# Shaping a minibinder against a Ferrimonas DUF2057 protein

The target is a DUF2057 domain-containing protein from Ferrimonas. Its site spans several strands, their adjoining loops and a helix near the C terminus.

Target sequence: MKALLLIAATTLSLSLSAETLHLGDNVRVIAINGKPVPAYVDTITLTKGPQQITVRYDVLFEADADSHAFIRSELHQLQFEAKGSGDYYLNAPTPLTAKEGKMLANQPQFTLQDQSRQSVNHSLKSHTELFNQMQPAGNQF

Starting 83-residue minibinder: DDEDEDYEDEEYEEERRERERRIRRKRQYLNFQILMFLLLLKNGLLSPEQAEQFGQFLGIMLYDLEEGEEEIREIEREEEEQQ

The binder approaches mainly through helix 2, with help from helix 1 and the connecting loop. Each variant is made from the best design so far, called the parent, and compared with it. All structures and outcomes here come from prediction, and none from measurement.

## Variant 1

L40V/L46F/Y63D comes out behind in the prediction. In the parent, L40 (helix 1) and L46 (loop) rest on target M134, and Y63 (helix 2) on target I30. Resizing both leucines and swapping a ring for a charge may spoil that packing, but the variant has no reliable pose to inspect.

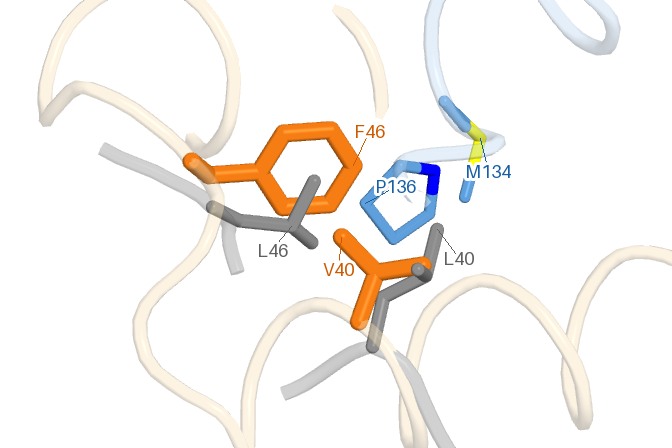
L40V and L46F near target M134 and P136, with old side chains gray, new ones orange and target residues blue. Only one of the repeated predictions is pictured each time, with dashes for its possible hydrogen bonds; a bond that most other predictions lack is treated as absent in the text.

## Variant 2

Q33M/D64E is disfavored by the calculation. On helix 1, Q33 hydrogen-bonds to target H127, a bond methionine cannot be expected to keep. On helix 2, D64 pairs with target R56, and glutamate retains the charge but reaches farther. The docking becomes uncertain, so either could be responsible.

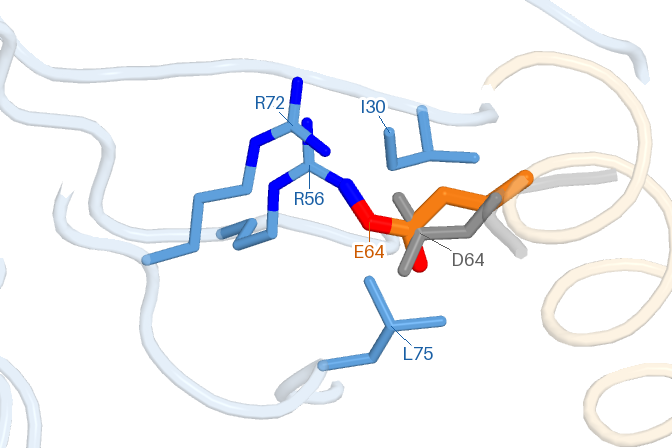
D64E beside target I30, R56, R72 and L75.

## Variant 3

For Q33N/F54H, the predicted effect is negative. Asparagine may be too short to reach target H127, while histidine is a more polar partner for target M134 than F54 of helix 2. Without a dependable pose, both explanations remain guesses.

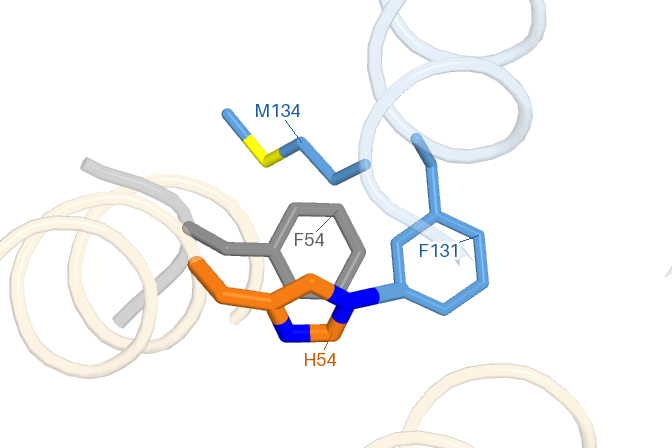
F54H with target F131 and M134.

## Variant 4

With Q56D/I60M/M61D, all on helix 2, predicted affinity falls. Q56 only grazes the target, but I60 lies against target I30, A31 and T54, and M61 against target L75 and H127. Burying a carboxylate at 61 is plausibly costly, though the model cannot place this variant confidently.

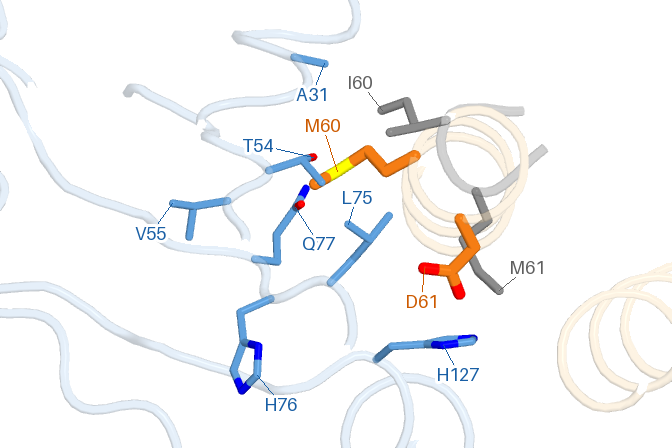
I60M and M61D, overlaid on the parent's pose, near target A31, T54, L75 and H127.

## Variant 5

Q33M/Q56F/E71K comes out behind in the prediction, with no trustworthy docking. Besides removing the Q33 amide and adding a ring at the rim, it reverses the charge of helix 2 residue E71. Lysine would be expected to repel that residue's salt-bridge partner, target R72.

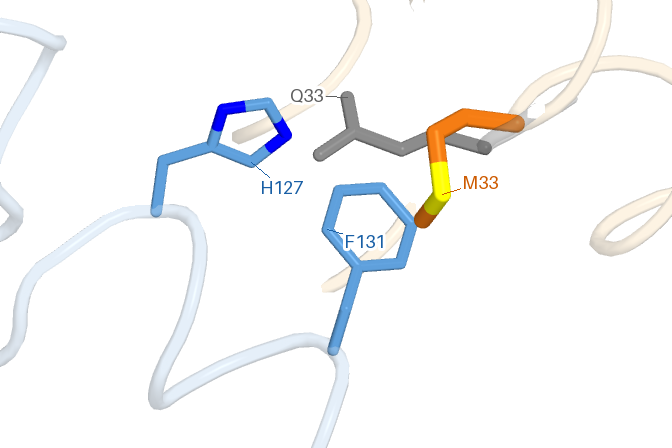
Q33M, overlaid on the parent's pose, beside target H127 and F131.

## Variant 6

The calculation disfavors L45I/F57Y. Loop residue L45 touches target P136, and F57 sits centrally on helix 2 among target T54, L75, H127 and L130. An added hydroxyl or the altered branching might fit poorly, but the pose is too uncertain to tell.

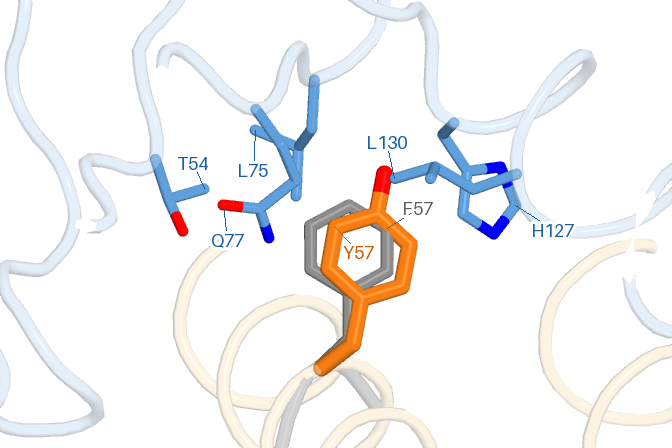
F57Y among target T54, L75, H127 and L130.

## Variant 7

F57Q/E67D leaves predicted affinity about unchanged, and the parent stays. Q57 hydrogen-bonds to target H127 and contacts target L130 and F131, while binder Q33 switches its hydrogen bond to target Q135. Shortening E67 on helix 2 loses the salt bridge to target R28. Gains and losses may cancel.

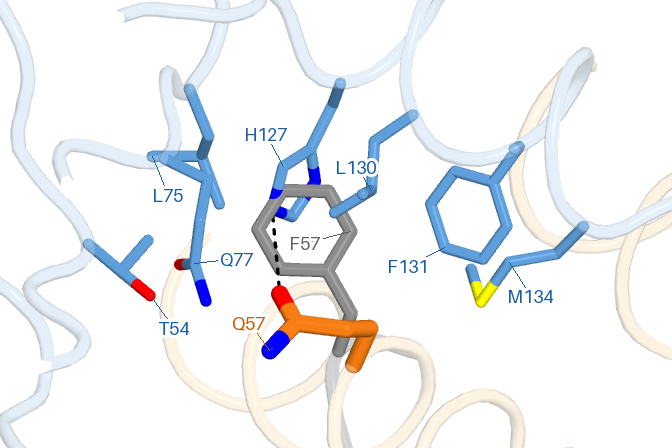
F57Q with target H127, L130, F131 and neighbors.

## Variant 8

R22H/D64A/G68D is favored by the calculation and becomes the parent. A64 gives up the salt bridge to target R56 and nestles against target I30 and L75. One helical turn along, D68 bridges target R56 and R72, where glycine hardly made contact. The acid seems better placed there, leaving a small nonpolar group beside the hydrophobic residues. Position 22, on helix 1, makes no lasting contact either way.

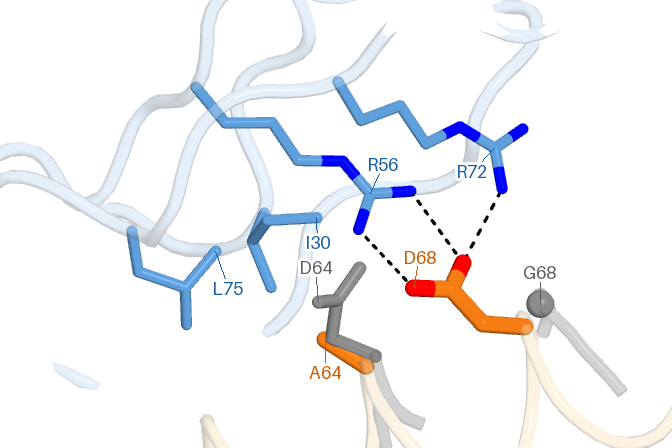
D64A and G68D with target I30, R56, R72 and L75.

## Variant 9

Predicted affinity rises with E18D/M36I, and both helix 1 replacements are kept. Position 18 stays off the interface, and I36 contacts target F131 as methionine did. Elsewhere, binder F57 reaches F131 and Y63 hydrogen-bonds to the backbone of target V37, while some helix 1 packing disappears. The contacts give no clear cause.

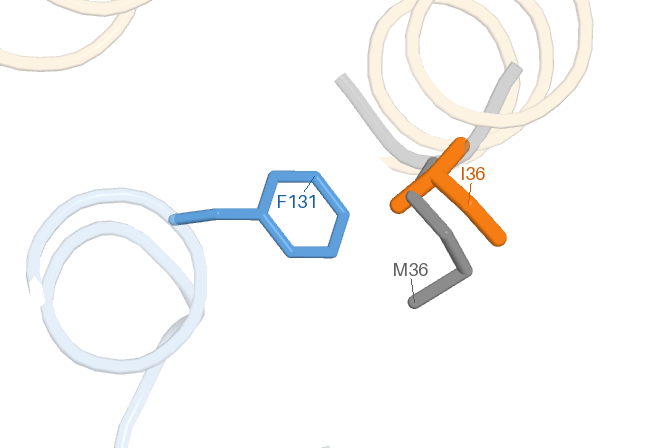
M36I against target F131.

## Variant 10

L46A/Q53E has a negative predicted effect. Loop residue L46 and helix 2 residue Q53 only brush target M134, and their replacements lose touch with it. Binder F57 also leaves target F131, and Y63 loses its backbone hydrogen bond, suggesting that these peripheral positions help seat the helix.

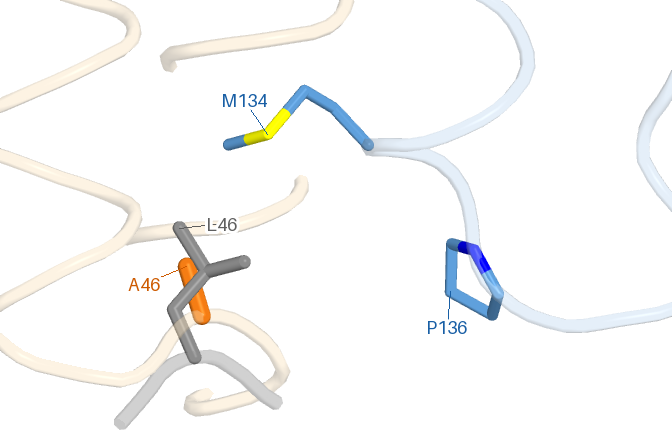
L46A near target M134 and P136.

## Variant 11

Q56M/I60V comes out behind in the prediction. M56 still touches target G34, and V60 keeps the isoleucine's partners and adds G34. The smaller valine may fill the space less well, and the F57 contact with target F131 and the Y63 backbone bond again disappear.

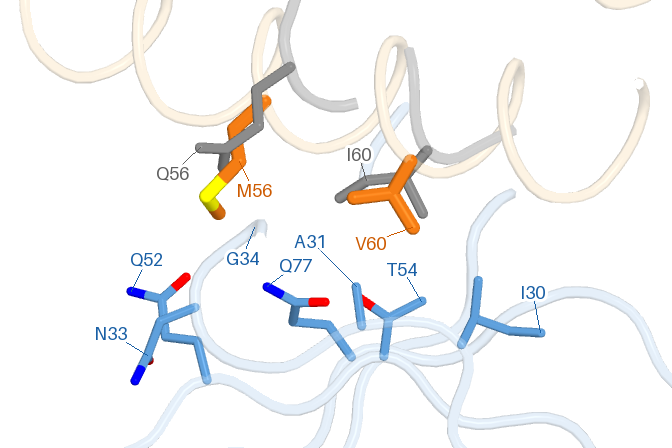
Q56M and I60V near target I30, A31, G34 and T54.

## Variant 12

Y63S/A64Y/E67L is disfavored by the calculation. S63 abandons the tyrosine's contacts with target I30, P36 and V37, and L67 cannot pair with target R28 or R56. The binder docks differently, with Y64 hydrogen-bonding to target Q52 and lying against target Q77, H127 and L130. The ring may be too large for the alanine's niche.

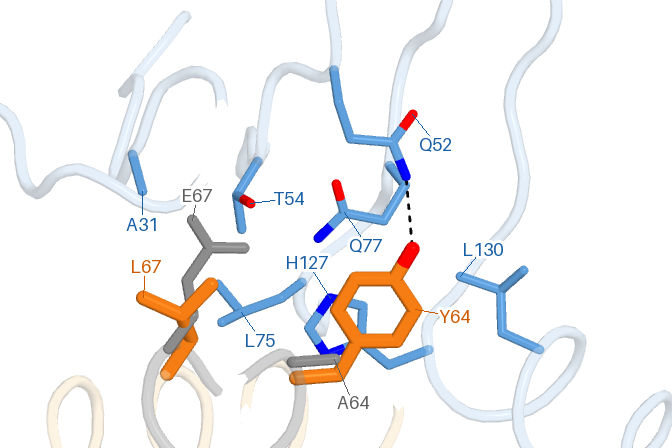
A64Y and E67L, with the parent overlaid on the new pose, near target Q52, T54, H127 and L130.

## Variant 13

Predicted affinity falls with L40F/F54W/Q56H. F40 loses the leucine's contact with target P136, and W54 keeps target F131 but trades M134 for Q135. H56 stays on target G34. The larger rings probably fit the end of the target helix less well.

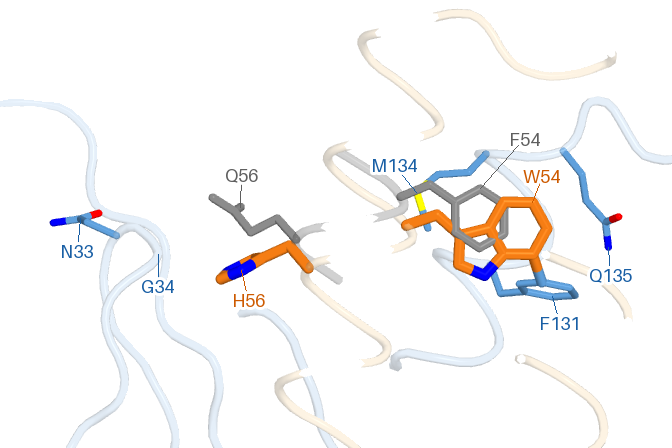
F54W and Q56H with target G34, F131, M134 and Q135.

## Variant 14

F54Y/F57Q comes out ahead in the prediction and is carried forward. Y54 preserves the packing on target F131 and M134 and adds a hydrogen bond to target Q135, as does binder Q33. Q57 again hydrogen-bonds to target H127, and binder L58 and M61 close onto F131. F57Q appeared in a neutral variant earlier, but its companion and parent differed, so tyrosine cannot take sole credit.

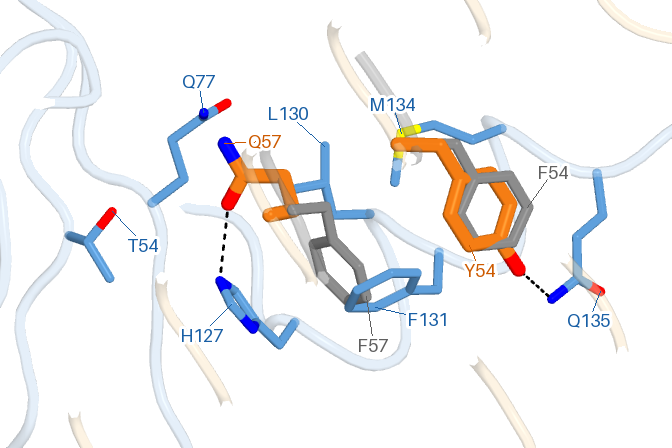
F54Y and F57Q with target H127, L130, F131, M134 and Q135.

## Variant 15

The predicted effect of E15D/Y29R/Q57M is positive, making this the new parent. Positions 15 and 29 on helix 1 go from marginal contact to nothing steady. M57 gives up the hydrogen bond and lies against target H127, L130 and F131. A flexible nonpolar chain plausibly suits this surface, although the other replacements may contribute.

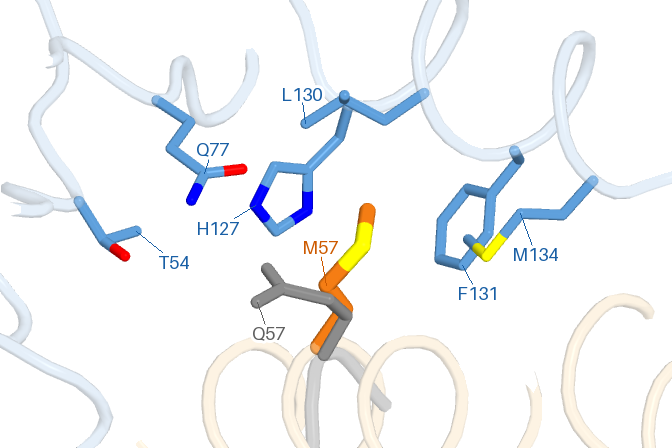
Q57M against target H127, L130 and F131.

## Variant 16

The calculation disfavors D9I/Q33F/E67Q. Position 9 remains away from the target. F33 still touches target F131 but cannot hydrogen-bond to target Q135, and neutral Q67 loses the salt bridge to target R28. A new pairing of binder R29 with target E74 apparently does not compensate.

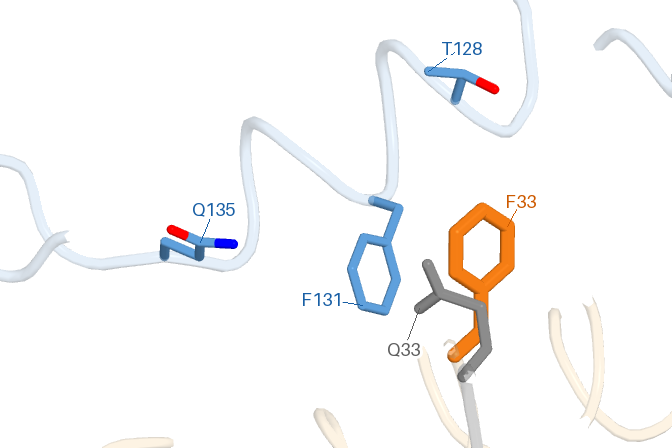
Q33F near target T128, F131 and Q135.

## Variant 17

With E11L/Q53D/Y54Q, predicted affinity falls sharply. The pose shifts, L11 on helix 1 meets target R72, and D53 remains on target M134. Q54 hydrogen-bonds to target Q135 and the M134 backbone but no longer covers target F131, and binder M61 leaves target H127. Polar bonds seem a poor substitute for the ring, though the replacements cannot be separated.

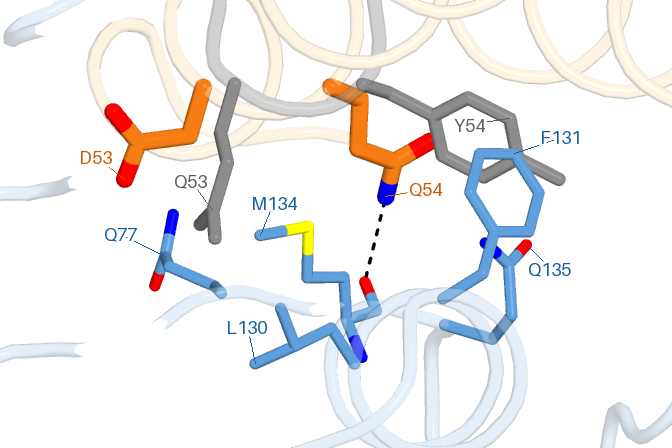
Q53D and Y54Q near target F131, M134 and Q135.

## The resulting design

Variant 15 is the best overall, far ahead of the start in the prediction and with a confidently modelled interface. It carries E15D/E18D/R22H/Y29R/M36I/F54Y/F57M/D64A/G68D.

Final sequence: DDEDEDYEDEEYEEDRRDRERHIRRKRQRLNFQILIFLLLLKNGLLSPEQAEQYGQMLGIMLYALEEDEEEIREIEREEEEQQ

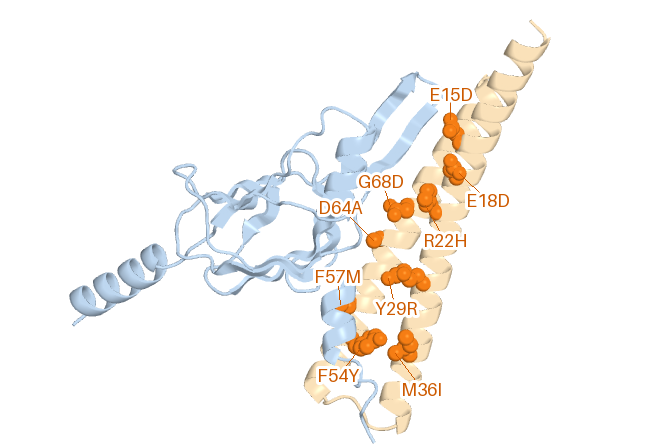
The whole final complex, with the target pale blue, the binder pale orange and side chains that differ from the start as orange spheres.

## What this target wants

Because the replacements came in groups, these preferences are inferences. The predictions favor a largely nonpolar face on binder helix 2 against the target helix. Tyrosine at 54 covers target F131 and M134 while bonding to Q135, and methionines at 57 and 61 meet target H127 and F131. Glutamine is also tolerated at 57, and binder Q33 offers Q135 another polar partner.

Around target I30, the predictions favor isoleucine at binder position 60, a small alanine at 64 and tyrosine at 63, which also bonds to the target V37 backbone. Farther along they favor acids, with binder E67 facing target R28, D68 facing R56 and R72, and E71 facing R72. Binder leucines 40, 45 and 46 line the edge at target M134 and P136.

The calculated results argue against removing or reversing those acidic charges, placing an acid at 61, crowding 40 or 64 with a ring, trimming 46, 60 or 63, and putting histidine, tryptophan or glutamine at 54.